Researcher: The target is a phage-related tail protein from Escherichia coli, possibly just one domain of it.

Its sequence: MSLRRKTQNCRLVLGVAKDSAEMAALRKQARQLGDNTAASADDAAGAQIIIAKAGGDVDAIQAATPVTLNMALANRRTMEENAALLMGMKSAFQLSNDKVAHIGDVLSMTMNKTAADFDGMSDALTYAAPVAKNAGVSIEETAAMVGALHDAKITGSMAGTGSRAVLSRLQAPTGKAWDALKELGVKTSDSKGNTRPVFTILKEMQASFEKNRLGTAQQAEYMKTIFGEEASSAAAVLMTAASTGKLDKLTAAFKASDGKTAELVNIMQDNLGGDFKEFQSAYEAVGTDLFDQQEGALRKLTQTATKVCVKTRRLDPEKQITGVNHRPHCRWCTGADCCHRCHWPRSLAGYHWHQCHHRGSRRNGGNLHDGWQCCYDGHRGD

The starting minibinder, 64 residues long: GKTLKERLKEIFFEFMQDIGQVLMKIRVDKEDGDQDDDEIDRLLAERGEKFERDLRRAFEEARR

This is the structural model for those sequences.
Amino acid sequence: MSLRRKTQNCRLVLGVAKDSAEMAALRKQARQLGDNTAASADDAAGAQIIIAKAGGDVDAIQAATPVTLNMALANRRTMEENAALLMGMKSAFQLSNDKVAHIGDVLSMTMNKTAADFDGMSDALTYAAPVAKNAGVSIEETAAMVGALHDAKITGSMAGTGSRAVLSRLQAPTGKAWDALKELGVKTSDSKGNTRPVFTILKEMQASFEKNRLGTAQQAEYMKTIFGEEASSAAAVLMTAASTGKLDKLTAAFKASDGKTAELVNIMQDNLGGDFKEFQSAYEAVGTDLFDQQEGALRKLTQTATKVCVKTRRLDPEKQITGVNHRPHCRWCTGADCCHRCHWPRSLAGYHWHQCHHRGSRRNGGNLHDGWQCCYDGHRGD
Amino acid sequence: GKTLKERLKEIFFEFMQDIGQVLMKIRVDKEDGDQDDDEIDRLLAERGEKFERDLRRAFEEARR
């Protein structure tokens, strides 16, 4: 009932017919995302509605909904909560649909590399993102600022308003702030009037304090004059983070974050997918037949969880990305349709390919297009 | 109320999220050179114990 109602709501938001190819694709996606994971088709449909309400068309929904699942598995939030954050940031930074996966990876990496949690980051970016966009500051740089503030216990909306104040005061300093920056010898715009990079400005301010050997009281006066009393603590944290290279390191990590949440999920599926199916089978049976064997079901579920924890401890996500633990495959190959998945050993040096075996001869003059079975593994033959 | 099956699905999804968070921590800590094996082992034990407690509670509530 809840899945059916959510699918109806999504259709009404999109303004398409209930029997349309678009709605068939969205229903299929919701069911596929619920397949073999604990995420329900209902959760996926809820995320689809949130994306549609944010103005996403069918293509945007299809691109973004899997990203919300990957984000949910990287944090403790629902697909719907992640969809709202994801689309809010996409809108605030005016990013195209093809950047949705990247946005999800940046958000997830920020929560894992810094002290920023979901609510803290959501609140902070709500305040900081519009000003950052206008100042030409990327989502990666903005996330680095917010994360560094959280590491210093300036969290949530305070991290957001602190970042906003730093950005706005350096983008268009006026009055005493302009005079103070001029006294420090720090320019905020280039000769063409374009705003200089904020992290560079922050580094130059710190270097000027050191070059002029300013005492702590003098530094505090400059900080309050330039950034205002309320934002001066955030500005001090950001100046230190810029000067130590922390903001640049975080920004670089976020720029290189593409695929990180999807890779995590693939590692989970490749190494734990069978155990997850054991969980699913165990609880799918509980509602009818396990009344008399409640303790047995609990023991099985607990034993599987212990196995998952042990496997998780032994996993190296970087090694799983390379695929060095491939299992053997046997495939039927007929013509061109299936052979793009079969590799001859030249691309897999050190592995043994099974010979392709002719299984069904036919009229093509004995060409390799006949029914062939191709098998390979890293360790075993037929 | 929620059925036992619905509650068990939620508990399982939460466990998958806990495992995903631990995997991300392992990866991030390794990149930063900060990996603390005792902390990872403690987190995994805590998350497994939480999963077991949540399961037991769900079965107890369903028997009422």

What is the site like?

Modeller: It is mostly helical, with nonpolar target residues such as L264, F276, F279 and V308 alongside charged ones such as R76, K260 and R313. Both binder helices lie against it. Every structure and change in binding described here is predicted rather than measured.

Researcher: Each variant is built on the best design so far, the baseline. What does Q21->M in the binder's first helix do?

Modeller: It is predicted to be neutral. Glutamine rests against target R76, and methionine keeps that contact and reaches N75 too, to no evident advantage. The baseline stays.

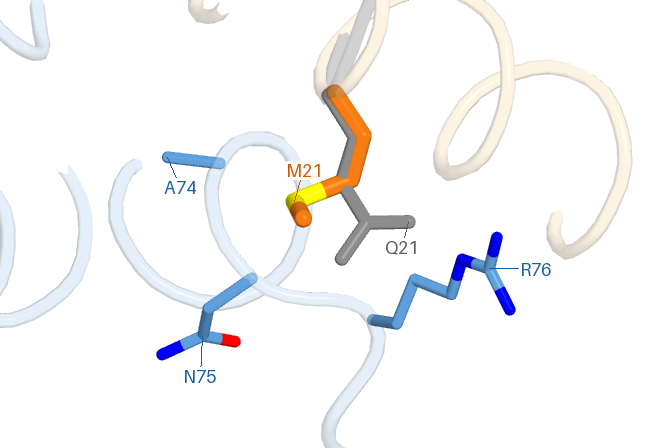
Q21->M is shown with the old side chain gray, the new one orange and target A74, N75 and R76 blue. Throughout, dashed lines are the polar contacts of just the one model drawn; the text follows the consensus of the predictions, so the two can differ.

Researcher: And Q17->T/R63->V, one change in each helix?

Modeller: Predicted binding is weaker. Binder Q17 hydrogen-bonds to the target backbone at A72 and R77, while R63 only grazes target F291 and Q294. Threonine may be too short to make those bonds, but the variant cannot be placed reliably and neither change is isolated.

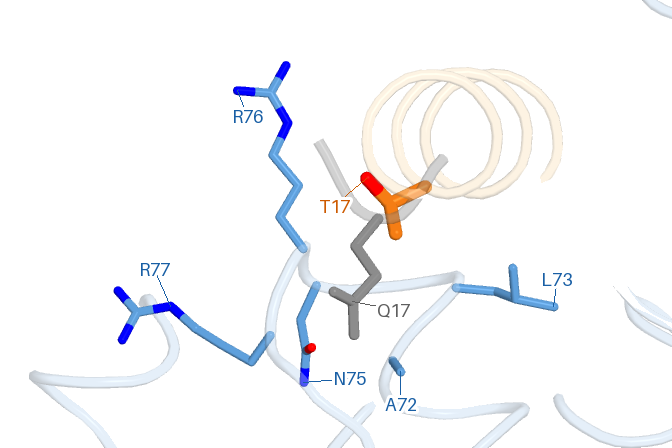
Q17->T is shown with target A72, L73, R76 and R77.

Researcher: What about G20->L/F51->L?

Modeller: Affinity is expected to stay about the same. Where glycine hardly meets the target, L20 reaches its L73, L264 and M268. In the second helix, position 51 trades target F279 and A305 for L298 and L301. The binder shifts and loses contacts near its N-terminus, so gains and losses may cancel.

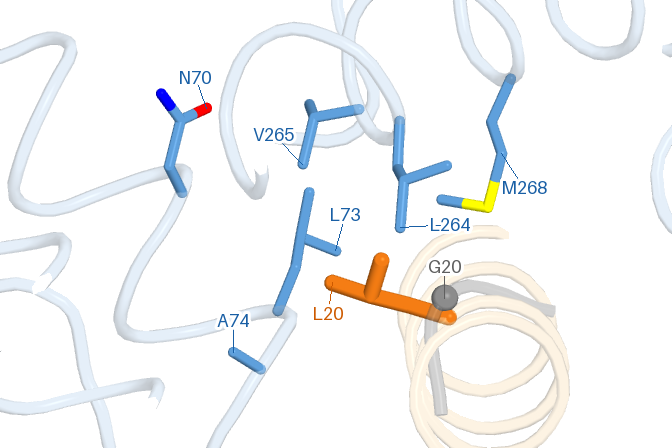
G20->L is shown near target L73, L264 and M268, with the old binder overlaid on the new pose.

Researcher: How does V28->Q/R47->W fare?

Modeller: The pair is predicted to be neutral. Binder V28 lies against target N112 and K113, whereas glutamine hydrogen-bonds to K113. Tryptophan at 47 replaces a positive charge near target R76 with packing. Both look sensible, but binder F12, F15 and M16 lose contacts with target aromatic rings, perhaps offsetting them.

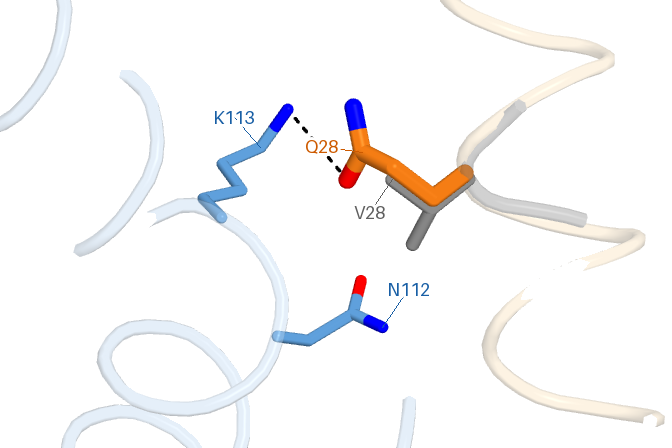
V28->Q appears beside target N112 and K113, with the old binder overlaid on the new pose.

Researcher: What happens with L44->Y in the second helix?

Modeller: Predicted binding is essentially unchanged. Leucine touches target C309, T312 and R313. Tyrosine gives up C309 and adds hydrogen bonds to T312 and R313, while some packing elsewhere is lost. Such bonds replace ones to water, which may limit their worth.

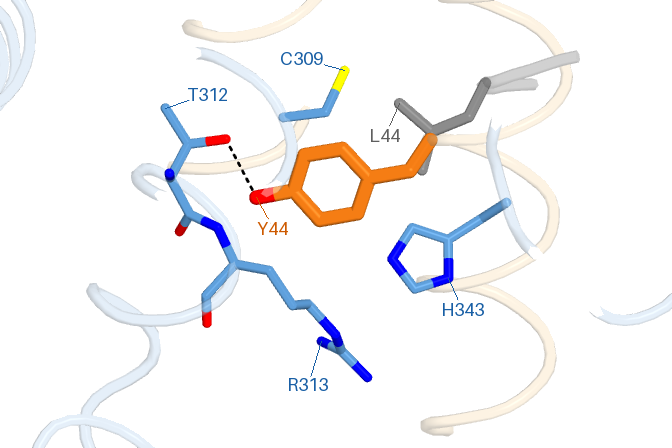
L44->Y is shown with target C309, T312 and R313.

Researcher: And Q21->L/R63->Q?

Modeller: That is expected to reduce affinity. Position 21 still rests on target R76, and position 63 still just brushes target F291 and Q294, so the contacts do not explain the loss.

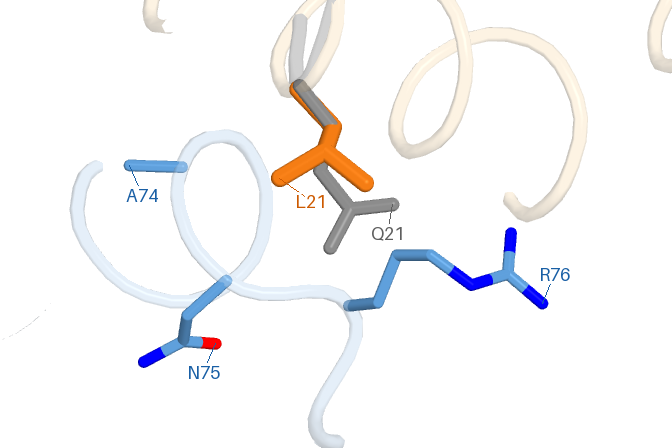
Q21->L appears beside target A74, N75 and R76.

Researcher: What comes of Q17->F/I40->E?

Modeller: It is predicted to be deleterious, and no dependable structure emerges. Phenylalanine cannot make glutamine's side-chain hydrogen bonds to the target backbone, a plausible cause. However, binder I40, which leans on target R313 from the second helix, also changes.

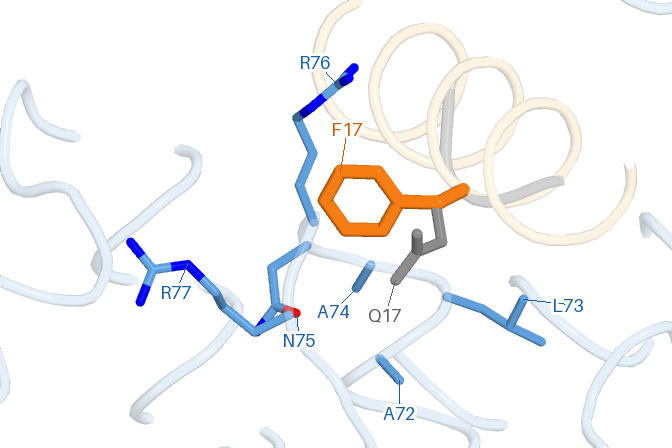
Q17->F is shown near target A72, R76 and R77, with the variant overlaid on the earlier design's pose.

Researcher: What about F12->M in the first helix?

Modeller: Expected affinity is about level. Phenylalanine sits among target A38, F276, F279 and Y283, and methionine keeps only F279 and Y283. A flexible nonpolar side chain seems to be enough here.

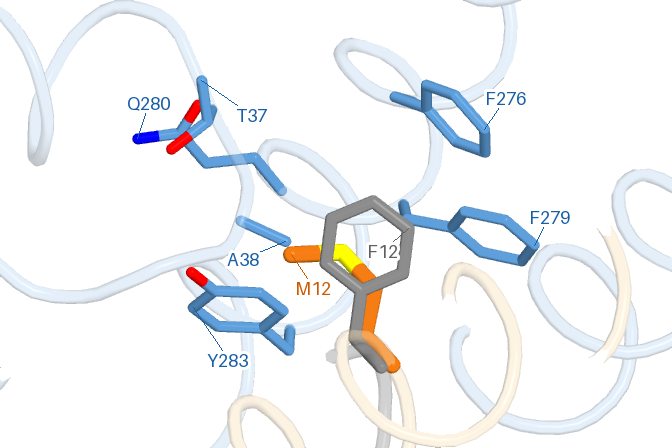
F12->M is shown among target A38, F276, F279 and Y283.

Researcher: And F12->Y/R63->Y?

Modeller: This is also predicted to be neutral. Binder Y12 retains target A38, F276 and F279 but loses Y283, while binder Y63 settles against target F291 and Q294, which arginine only skims. The starting design remains the baseline.

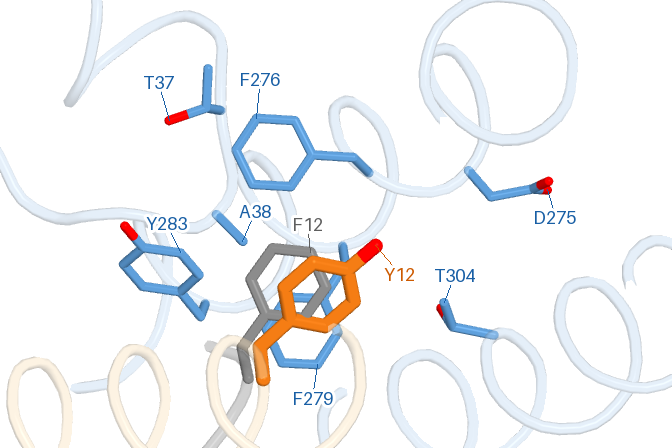
F12->Y is shown among target A38, F276, F279 and Y283.

Researcher: How does L23->W/L44->E compare?

Modeller: Predicted binding is much the same. At 23, tryptophan keeps target L264 and T312 but exchanges M268 and L315 for D316. At 44, glutamate gives up target C309 and T312 and forms a salt bridge with R313, which may compensate for the lost packing.

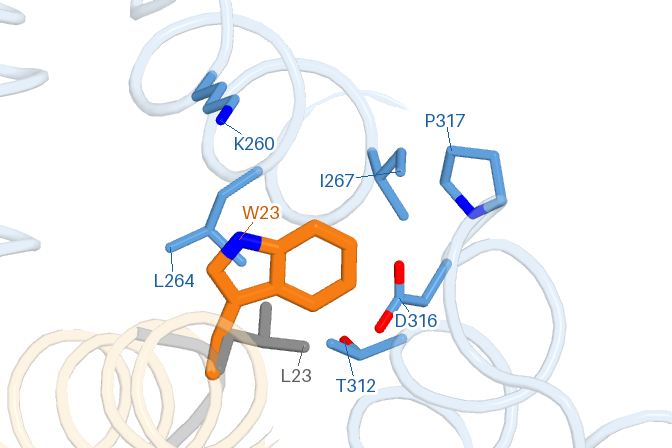
L23->W appears near target L264, T312 and D316, with the old binder overlaid on the new pose.

Researcher: What about Q17->F/I40->L?

Modeller: Predicted binding is far weaker, with no trustworthy placement. Again Q17's hydrogen-bonding group is removed, and I40 is replaced beside target R313. Since Q17->F/I40->E fares less badly, glutamate may suit that arginine's surroundings better than leucine does.

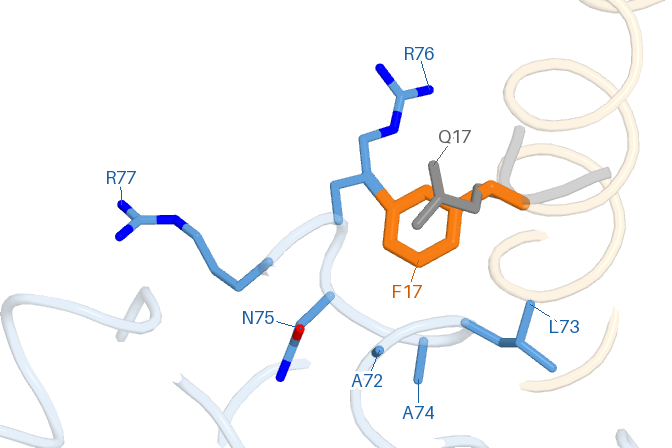
Q17->F is shown with target A72, L73, R76 and R77.

Researcher: And M16->I/G48->K?

Modeller: This pair is expected to enhance affinity, and it becomes the baseline. In the second helix, G48 scarcely reaches target C309, whereas lysine lies along A305, T306 and C309 and hydrogen-bonds to T306. Isoleucine at 16 keeps target M268 and F276 but loses A38 and L73. Filling the space at 48 is the likelier cause, though no variant separates the two.

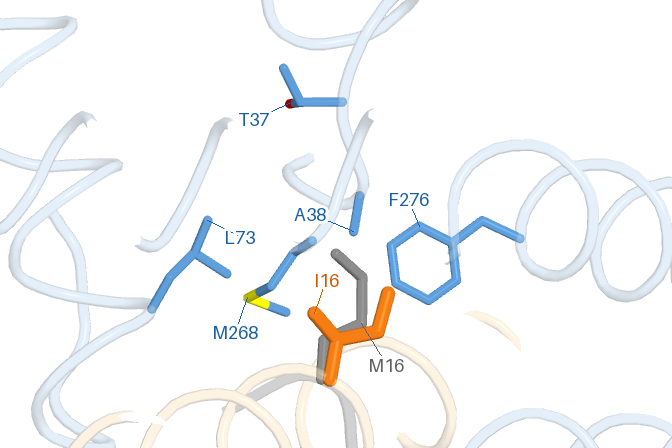
M16->I is shown among target A38, L73, M268 and F276.

Researcher: What does I16->Q/I26->K do, with both changes in the first helix?

Modeller: Predicted binding is stronger, and both are carried forward. Glutamine at 16 keeps target F276, loses M268 and hydrogen-bonds to the backbone of A38. Binder I26 simply touches target P317, while lysine also hydrogen-bonds to the target backbone at T312, R313 and L315. Carbonyls at a helix end suit lysine's positive tip, but either change could contribute.

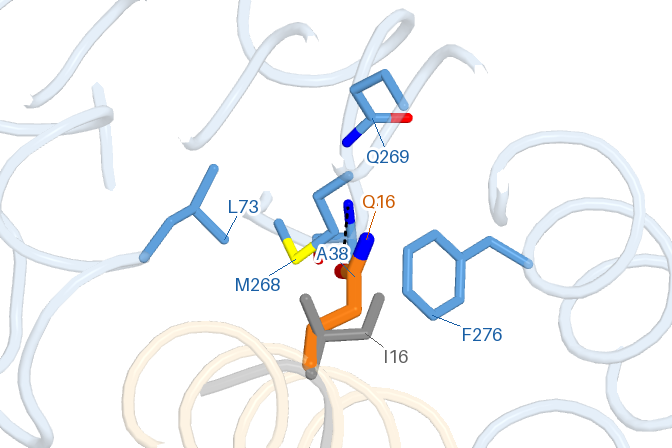
I16->Q is shown with target A38, M268 and F276.

Researcher: How about F15->Y/R63->S?

Modeller: It is predicted to be strongly deleterious, and its binding mode is uncertain. Binder F15 nestles among target F279, A305, V308 and C309, and R63 now touches target F291. An added hydroxyl may fit poorly in F15's nonpolar pocket, although the serine could share the blame.

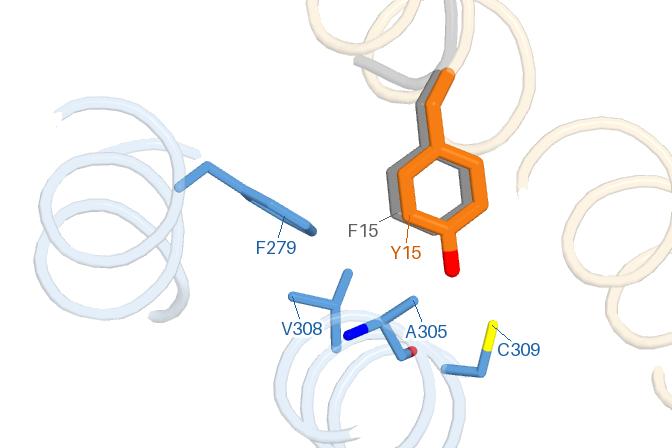
F15->Y appears among target F279, A305, V308 and C309, with the variant overlaid on the earlier design's pose.

Researcher: And Q16->V/K48->L?

Modeller: Affinity is expected to hold steady, so the baseline stays. Valine keeps target A38 and F276 without glutamine's hydrogen bond, and leucine covers target A305, T306 and C309 as lysine does. This suggests that packing matters more than polarity at both positions, and points tentatively to binder K26 for the preceding gain.

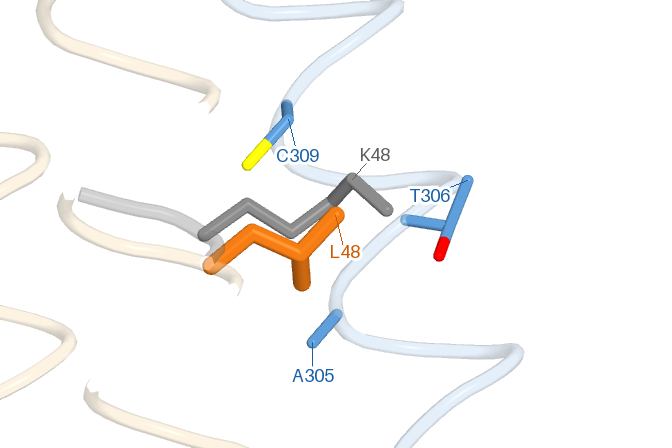
K48->L is shown with target A305, T306 and C309.

Researcher: What about R27->M in the first helix?

Modeller: It is predicted to be beneficial and joins the baseline. Arginine forms a salt bridge with target E263 and a hydrogen bond to the backbone of K260. Methionine gives up both bonds but packs against those residues, keeping target L264 and P317. Removing a positive charge near target K260 may help, as may the lower cost of burying a nonpolar side chain.

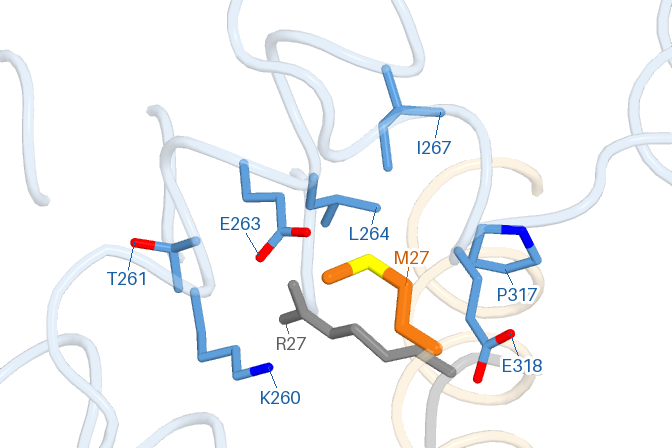
R27->M is shown among target K260, E263, L264 and P317.

Researcher: Which design is best overall?

Modeller: The one carrying M16->Q/I26->K/R27->M/G48->K, whose predicted binding is far stronger than the starting design's.

Its sequence: GKTLKERLKEIFFEFQQDIGQVLMKKMVDKEDGDQDDDEIDRLLAERKEKFERDLRRAFEEARR

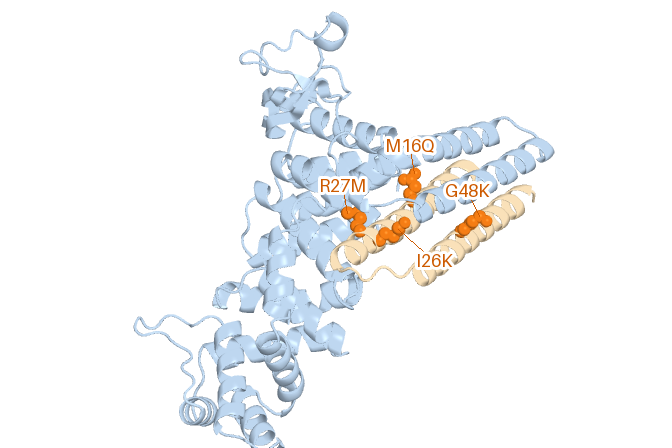
The final complex shows the target pale blue, the binder pale orange and the side chains that differ from the start as orange spheres.

Researcher: So what does this target want from a binder?

Modeller: The predictions favor a nonpolar face, with binder F12, F15, I19, L23, F51, L55 and F59 against the target's helices. Around it, binder D18, E31 and D32 pair with target R76, K260 and K113 respectively, and binder D37 and D41 with target R313.

They also favor methionine over arginine at binder position 27, the only gain traced to a single change. Lysine at 26, bonding to the target backbone, and a side chain long enough to pack at 48 are supported through paired changes. Position 12 tolerates methionine or tyrosine, and 16 appears to accept glutamine or valine.

The changes to avoid are replacing binder Q17 and adding a hydroxyl to F15, though that evidence also comes from pairs. Extra contacts alone, as at binder positions 20, 44 and 63, do not ensure stronger predicted binding.